Target, a bacterial PRC-barrel domain-containing protein: MITEMILLGSTLLNAPVMSIQTGGELARTSTAIIDPSNLSVIAYAVTGPLVHHSNQLIRVADVRELSSIGLIIDSSDEFVIPEDIIKLQSIYELHFDILGMPVIDQKKKKLGKVIDYTVETGGFVVQQLTVKRPLLRSLNDTELLIHRSQIVEINNHEIVVHSEVSVPEPKRHEVSGSYVNPFRGSAKPAPESVNQSNR

Starting binder, an antibody Fv: VH: EVQLVQSGAEVKKPGSSVKVSCKASGGSFGNSAISWVRQAPGQGLEWMGAIMLIFLIANYAQKFQGRVTITADESTSTAYMELSSLRSEDTAVYYCARNTLSTNYFQYWGQGTLVTVSS VL: NFMLTQPHSVSESPGKTVTISCTRSSGSIRNQYVQWYQQRPGSAPTTVIYENNKRYSGVPDRFSGSIDSSSNSASLTISGLKTEDEADYYCQSPDDSGTIIIFGGGTKLTVL

Predicted complex (target, then binder):
Amino acid sequence: MITEMILLGSTLLNAPVMSIQTGGELARTSTAIIDPSNLSVIAYAVTGPLVHHSNQLIRVADVRELSSIGLIIDSSDEFVIPEDIIKLQSIYELHFDILGMPVIDQKKKKLGKVIDYTVETGGFVVQQLTVKRPLLRSLNDTELLIHRSQIVEINNHEIVVHSEVSVPEPKRHEVSGSYVNPFRGSAKPAPESVNQSNR
Amino acid sequence: EVQLVQSGAEVKKPGSSVKVSCKASGGSFGNSAISWVRQAPGQGLEWMGAIMLIFLIANYAQKFQGRVTITADESTSTAYMELSSLRSEDTAVYYCARNTLSTNYFQYWGQGTLVTVSS
Amino acid sequence: NFMLTQPHSVSESPGKTVTISCTRSSGSIRNQYVQWYQQRPGSAPTTVIYENNKRYSGVPDRFSGSIDSSSNSASLTISGLKTEDEADYYCQSPDDSGTIIIFGGGTKLTVL
Repeated sequence: MITEMILLGSTLLNAPVMSIQTGGELARTSTAIIDPSNLSVIAYAVTGPLVHHSNQLIRVADVRELSSIGLIIDSSDEFVIPEDIIKLQSIYELHFDILGMPVIDQKKKKLGKVIDYTVETGGFVVQQLTVKRPLLRSLNDTELLIHRSQIVEINNHEIVVHSEVSVPEPKRHEVSGSYVNPFRGSAKPAPESVNQSNR
Repeated sequence: EVQLVQSGAEVKKPGSSVKVSCKASGGSFGNSAISWVRQAPGQGLEWMGAIMLIFLIANYAQKFQGRVTITADESTSTAYMELSSLRSEDTAVYYCARNTLSTNYFQYWGQGTLVTVSS
Repeated sequence: NFMLTQPHSVSESPGKTVTISCTRSSGSIRNQYVQWYQQRPGSAPTTVIYENNKRYSGVPDRFSGSIDSSSNSASLTISGLKTEDEADYYCQSPDDSGTIIIFGGGTKLTVL
């Protein structure tokens, strides 16, 4: 059972895929396979020196647990290729890449491009998009957070959101946005703390 | 500096059980796996099983399935290996060994625990 | 599962180079990373080489690891042998599914 938490999508890329039996690395994630019809992550592509096929994937349904370091599966027997599973193949062949997608409102106003997103790990559902706004629109406004409920449509060219999303974005999440903190690699931001634990 | 300190040597009779402890200090307990590896006198290393400390899920080599139980207690940072139905060929030094999650090698080893099975 | 076969013993003079082999019985040696451990008498093993050819922290650069697909083997090479290198050496690899850990039979290195 996977504990529900909110992670950045980027935290789950280049993440270790580990064996539940030994804790050893089997591969690393490379690309999230996202179903654009419901914004669910259904699989991750995997790479590594020991992965010899470019289209090997792990399905999120086969992830037994998430740790702060990465994804845990039973064994490399869980690796699949899209051609073996009809639903997976159909989504894989869309070549949908949410990163870099233009975001517009219903009035065709350009809001920016997707640079990251959050994933709720209980169901691997994309919750919020992080959108980098066009330069010089506002010197104080660099990012816009768009909740999935504000998405009207995703098509081959862009993501369309409700017009009221273009109101000013919230302040940057420096220390208060814990659900956007990366957990990958266990490397905390190089804290200038003089003691790690007093122990 | 991660250290693994094991319980002391034991002398056991055939048919009994032994439970060896491995206390970890330093580092993150939950971001590792603990393996148990034994070495009979004059012989090589033999992997018995491991436990994933984040979830307390153990896996065993087929040879030991049914006789070995590996557990851990996060509150004390201690892993345990219990071997039942002991025979004379179970006489060995038993090591705990730790790998950080996502690694495939043992960074830290306990000092070993000699278990002698004799009548 | 497969076996990892090592020579029982090897010997060589100080200053020379020795190579310890580790041959995999079935499936490709390239399917999983190979590790090497050193064990001195009365001591626990310590890591020398991990992930085929990477030296563990503090290990001298005269230790190196390699993989040979044609012989289906891994090798530990120690150049400039020193008397302190006298020990038992074990290769180790996970199985292909990452489910279990397999050790080689071990090699006693004698430095004459």

The site centres on a target loop running from I20 to E25. Around it lie the strand residues P16, M18, E65, S67 and I72, loops carrying P49, L50, H52, S68 and I69, and the helical S76 and D77. Binder residues are marked HC for the heavy chain or LC for the light chain, and are numbered sequentially along each chain. Every verdict on binding comes from a prediction, and the structures too are computed rather than measured.

## Round 1: HC 31

What does HC N31L do in CDR-H1?

Result: It ranks lower than the starting design, which remains the running best. HC N31 only grazes target S68, and with leucine the binder cannot be placed reliably. This edge of the interface may suit a polar side chain better than a greasy one.

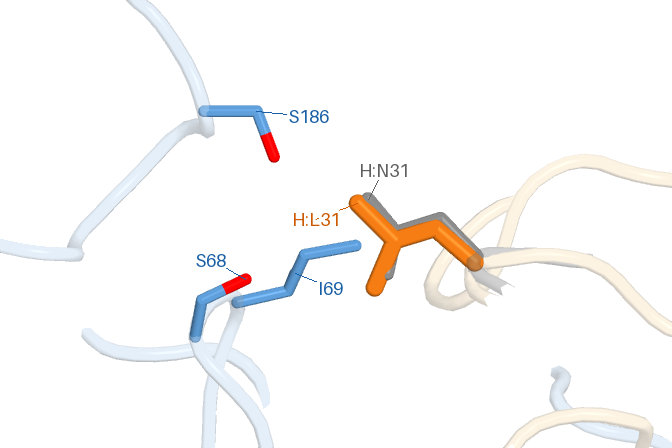
HC N31L overlaid on the earlier pose near target S68, I69 and S186, with the old side chain gray, the new one orange and target residues blue. Throughout, dashed lines are the polar contacts of just the one model drawn; the description keeps to bonds found in a majority of the models.

## Round 2: HC 59 and 102

How does HC N59T/S102M fare?

Result: The pair is predicted to be deleterious and is dropped. Beforehand, HC N59 in CDR-H2 rests against target Q21, while HC S102 in CDR-H3 meets target P16 and M18 and shares a backbone hydrogen bond with G23. The variant has no dependable pose. Methionine may crowd the loop, or threonine may fit Q21 less well, but the effects cannot be separated.

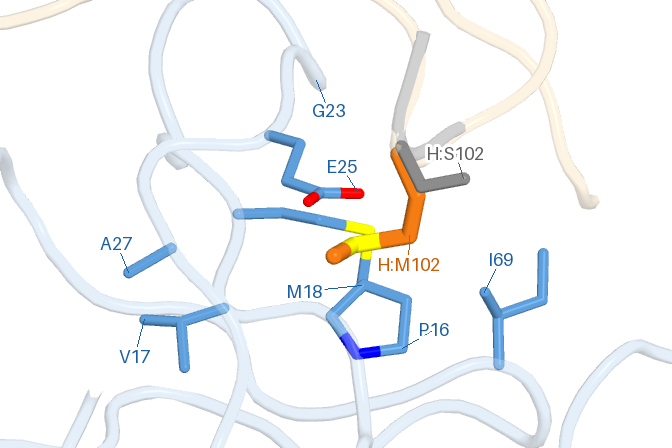
HC S102M overlaid on the earlier pose, with target P16, M18, G23, E25 and I69.

## Round 3: HC 57

What happens with HC I57T in CDR-H2?

Result: The variant is a poorer predicted binder, so isoleucine stays. HC I57 lies against target I20, whereas the threonine variant's placement is uncertain. A shorter side chain bearing a hydroxyl probably covers this hydrophobic spot less well.

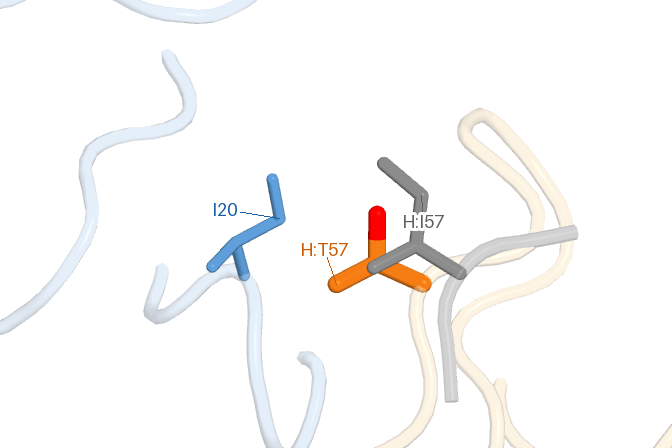
HC I57T overlaid on the earlier pose beside target I20.

## Round 4: LC 30

Does LC R30L in CDR-L1 change the ranking?

Result: It is predicted to be neutral and is not kept. Arginine and leucine both merely brush target L50 and H52, suggesting that the positive charge contributes little here.

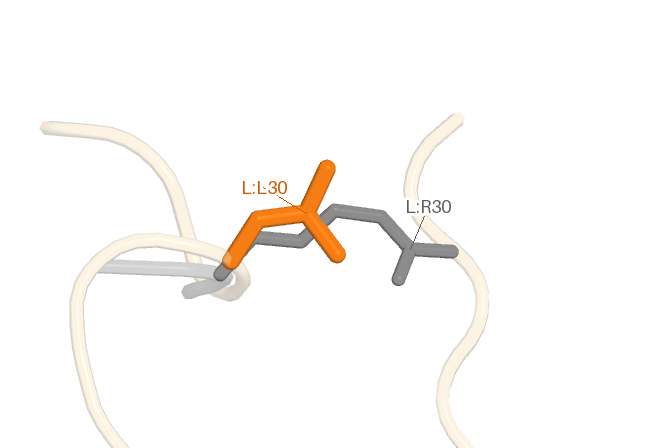
LC R30L, with no target residue near enough to draw.

## Round 5: LC 32

What is the effect of LC Q32W, in the same loop?

Result: It comes out far behind in the prediction and is discarded. LC Q32 makes only glancing contact with target L50, and no reliable pose emerges with tryptophan. The large ring may not fit, although so faint an original contact does not explain the size of the drop.

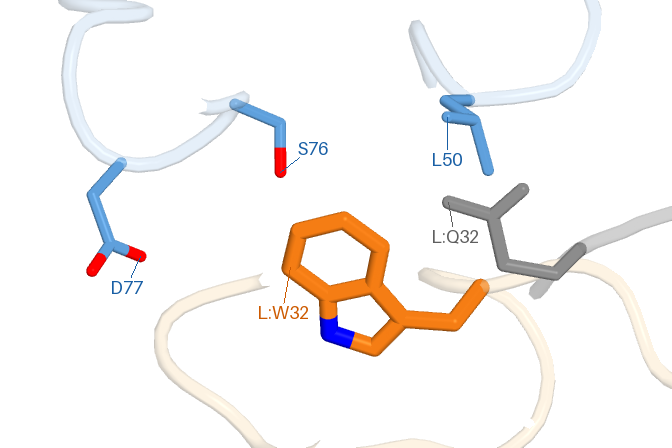
LC Q32W with target L50, S76 and D77.

## Round 6: HC 100 and 103

Where does HC T100E/T103S in CDR-H3 rank?

Result: It ranks far higher and becomes the running best. Before and after, HC 100 just skims target G23, and HC 103 skims target G23, G24 and E25, so these contacts do not explain the gain. Adding a carboxylate and removing a methyl group might help the loop settle into its bound shape, but this round cannot credit either mutation alone.

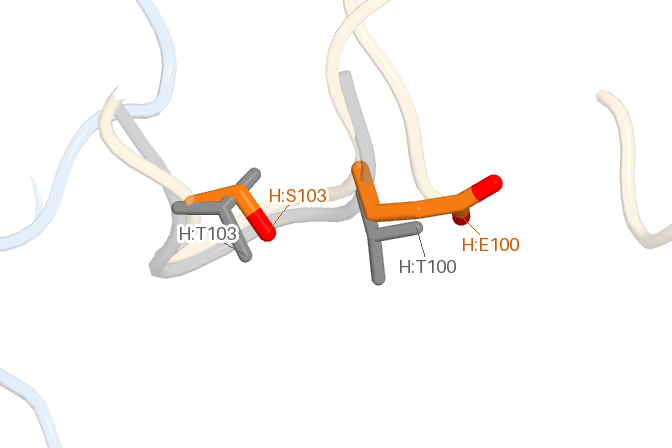
HC T100E/T103S, with no target residue near enough to draw.

## Round 7: HC 55

What follows from HC F55V in CDR-H2?

Result: The variant is a better predicted binder and takes over as the running best. HC F55 touches target I20, E65 and I72. Valine keeps I20 and E65, and neighbouring HC I54 gains contact with target S67. A smaller hydrophobic side chain may let the loop sit more comfortably against the strand than the aromatic ring allows.

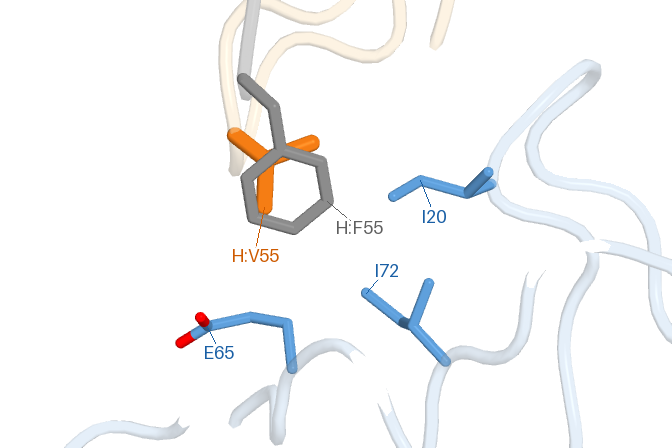
HC F55V with target I20, E65 and I72.

## Round 8: HC 102 and LC 100

How do HC S102G and LC I100V perform together?

Result: They are predicted to be tolerated, leaving the running best unchanged. Glycine gives up the serine's contact with target M18 but retains the backbone hydrogen bond to G23, which needs no side chain. Nearby, HC L101 trades target I69 for I72. In CDR-L3, LC 100 hardly reaches target T22 as either isoleucine or valine.

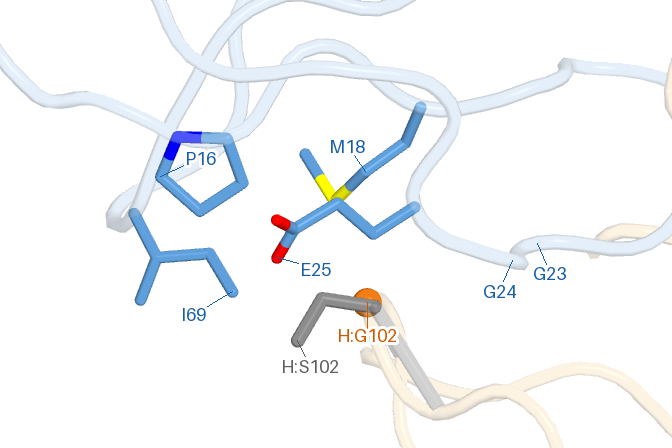
HC S102G with target P16, M18, G23, G24, E25 and I69.

## Round 9: HC 100

What does HC E100T, a return to the starting residue, do?

Result: It comes out behind in the prediction, so glutamate stays. Either residue has only marginal contact with target G23, but with threonine the backbone hydrogen bonds from LC R30 to target H52 and from LC G98 to target T22 disappear. This isolates a contribution from HC E100, perhaps an indirect one through the seating of the whole Fv. The share due to HC S103 remains unknown.

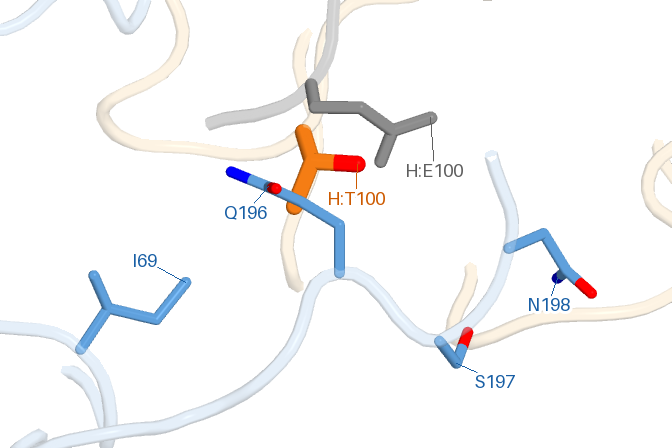
HC E100T with target I69, Q196, S197 and N198.

## Round 10: HC 28 and 31

How does HC S28N/N31D in CDR-H1 compare?

Result: It ranks about level with the running best and is not adopted. Neither residue at HC 28 holds a lasting contact with the target. HC D31 turns a faint touch on target S68 into a hydrogen bond, while HC I54 gains target E65 and HC L101 loses target I69. A hydrogen bond at the rim may bring little because it replaces bonds to water.

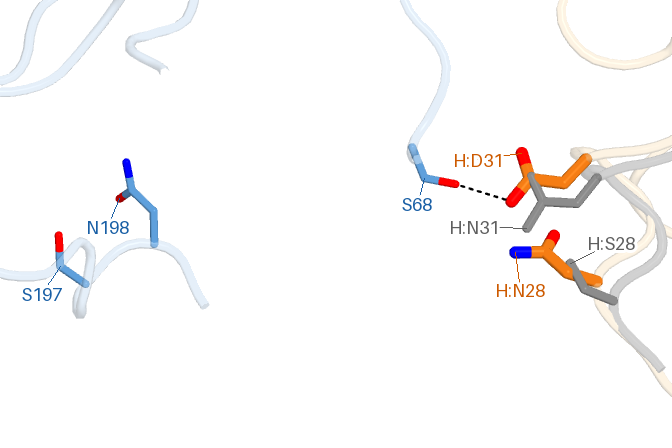
HC S28N/N31D with target S68, S197 and N198.

## Round 11: LC 33 and 97

What comes of LC Y33F/S97T?

Result: The pair is predicted to be neutral, and the running best stands. In CDR-L1, LC Y33 leans on target L50, and phenylalanine meets both P49 and L50, so the hydroxyl appears dispensable. In CDR-L3, LC T97 preserves the serine's backbone hydrogen bond with target S76 and adds contact with D77, without evident benefit.

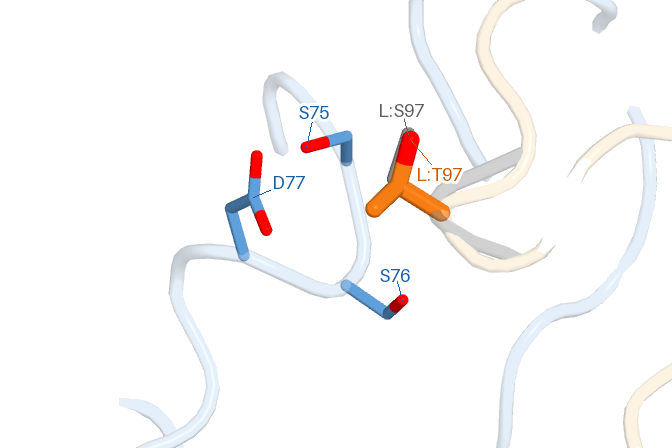
LC S97T with target S75, S76 and D77.

## Round 12: HC 28 and 102

Where does HC S28L/S102T land?

Result: It comes out roughly even in the prediction and is not carried forward. HC 28 still has no consistent partner. HC T102 keeps target M18 and G23 and adds contact with P16 and a backbone hydrogen bond with E25. However, HC N104 loses its own bond to the backbone of target E25, so the changes may cancel.

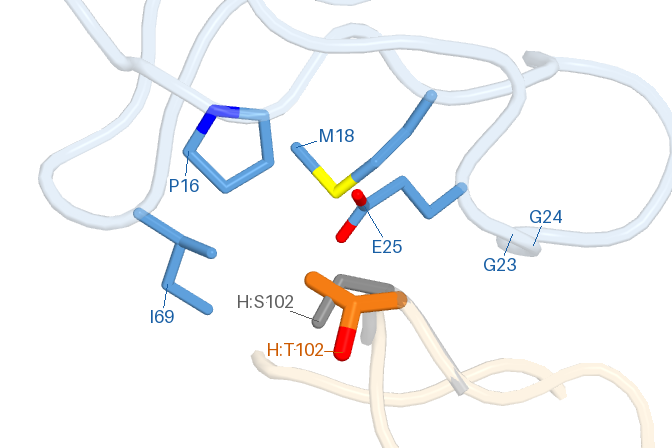
HC S102T with target P16, M18, G23, G24, E25 and I69.

## Round 13: HC 59 and LC 33

What happens when HC N59F accompanies LC Y33W?

Result: The combination is predicted to be severely damaging and is rejected. In the running best, HC N59 both touches and hydrogen-bonds to target Q21, and LC Y33 sits against target L50. The variant cannot be positioned with confidence. Phenylalanine cannot supply the amide's hydrogen bond, and tryptophan may be too large beside L50, so either or both could be responsible.

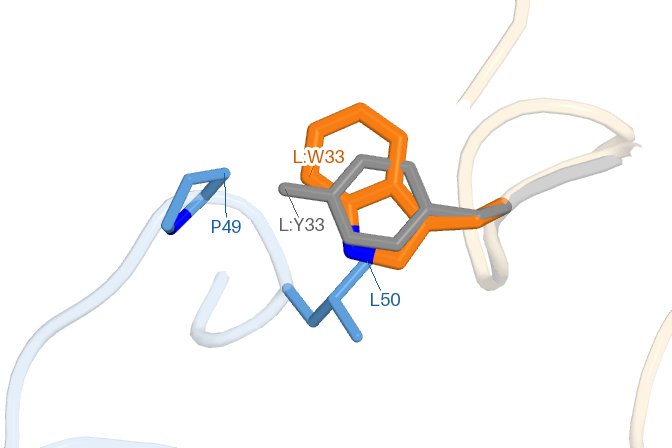
LC Y33W overlaid on the earlier pose, with target P49 and L50.

## Round 14: HC 31 and 55

How does HC N31D/V55L fare?

Result: It is a comparable predicted binder, and the running best is retained. Here HC D31 only brushes target S68, as asparagine does. HC L55 keeps valine's contacts with target I20 and E65, while HC I54 gains target E65 and I72 and HC L101 loses target I69. Either aliphatic residue seems to suit HC 55.

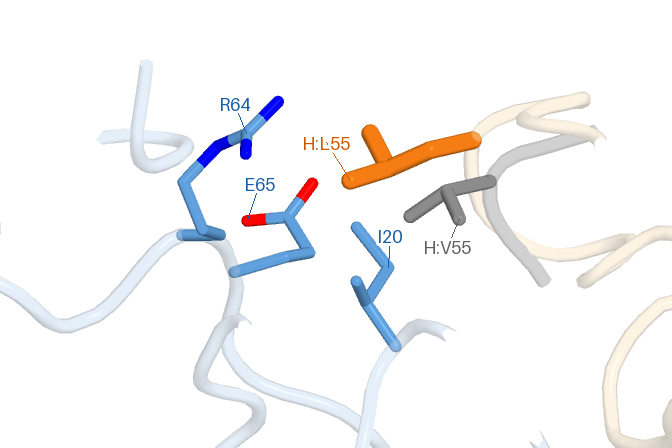
HC V55L with target I20, R64 and E65.

## The overall best

The best design carries HC F55V/T100E/T103S, from rounds 6 and 7. It ranks far higher than the start, and its interface is predicted with moderate confidence.

Its sequence: VH: EVQLVQSGAEVKKPGSSVKVSCKASGGSFGNSAISWVRQAPGQGLEWMGAIMLIVLIANYAQKFQGRVTITADESTSTAYMELSSLRSEDTAVYYCARNELSSNYFQYWGQGTLVTVSS VL: NFMLTQPHSVSESPGKTVTISCTRSSGSIRNQYVQWYQQRPGSAPTTVIYENNKRYSGVPDRFSGSIDSSSNSASLTISGLKTEDEADYYCQSPDDSGTIIIFGGGTKLTVL

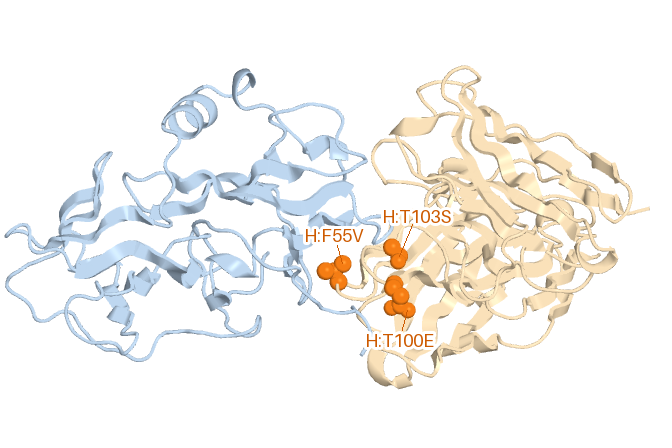
The whole final complex, with the target pale blue, the binder pale orange and the side chains of HC F55V/T100E/T103S as orange spheres.

## What does this target want from a binder?

The predictions favor hydrogen bonds to the target's central loop, flanked by hydrophobic contacts. HC N99, S102 and N104 bond to the backbone of target T22, G23 and E25, respectively, while the backbone of LC 96 to 98 engages target S76, S19 and T22. HC M52, V55 and I57 cover target I20, and HC L101 covers target M18 and I69.

Among the side chains tried, they favor isoleucine over threonine at HC 57, an aliphatic residue over phenylalanine at HC 55, and glutamate over threonine at HC 100, despite its scant direct contact. They accept glycine, serine or threonine at HC 102, asparagine or aspartate at HC 31, and tyrosine or phenylalanine at LC 33.

They disfavor leucine at HC 31 and especially tryptophan at LC 32. Replacing HC N59, or introducing HC M102 or LC W33, also looks risky, though that evidence comes only from paired mutations.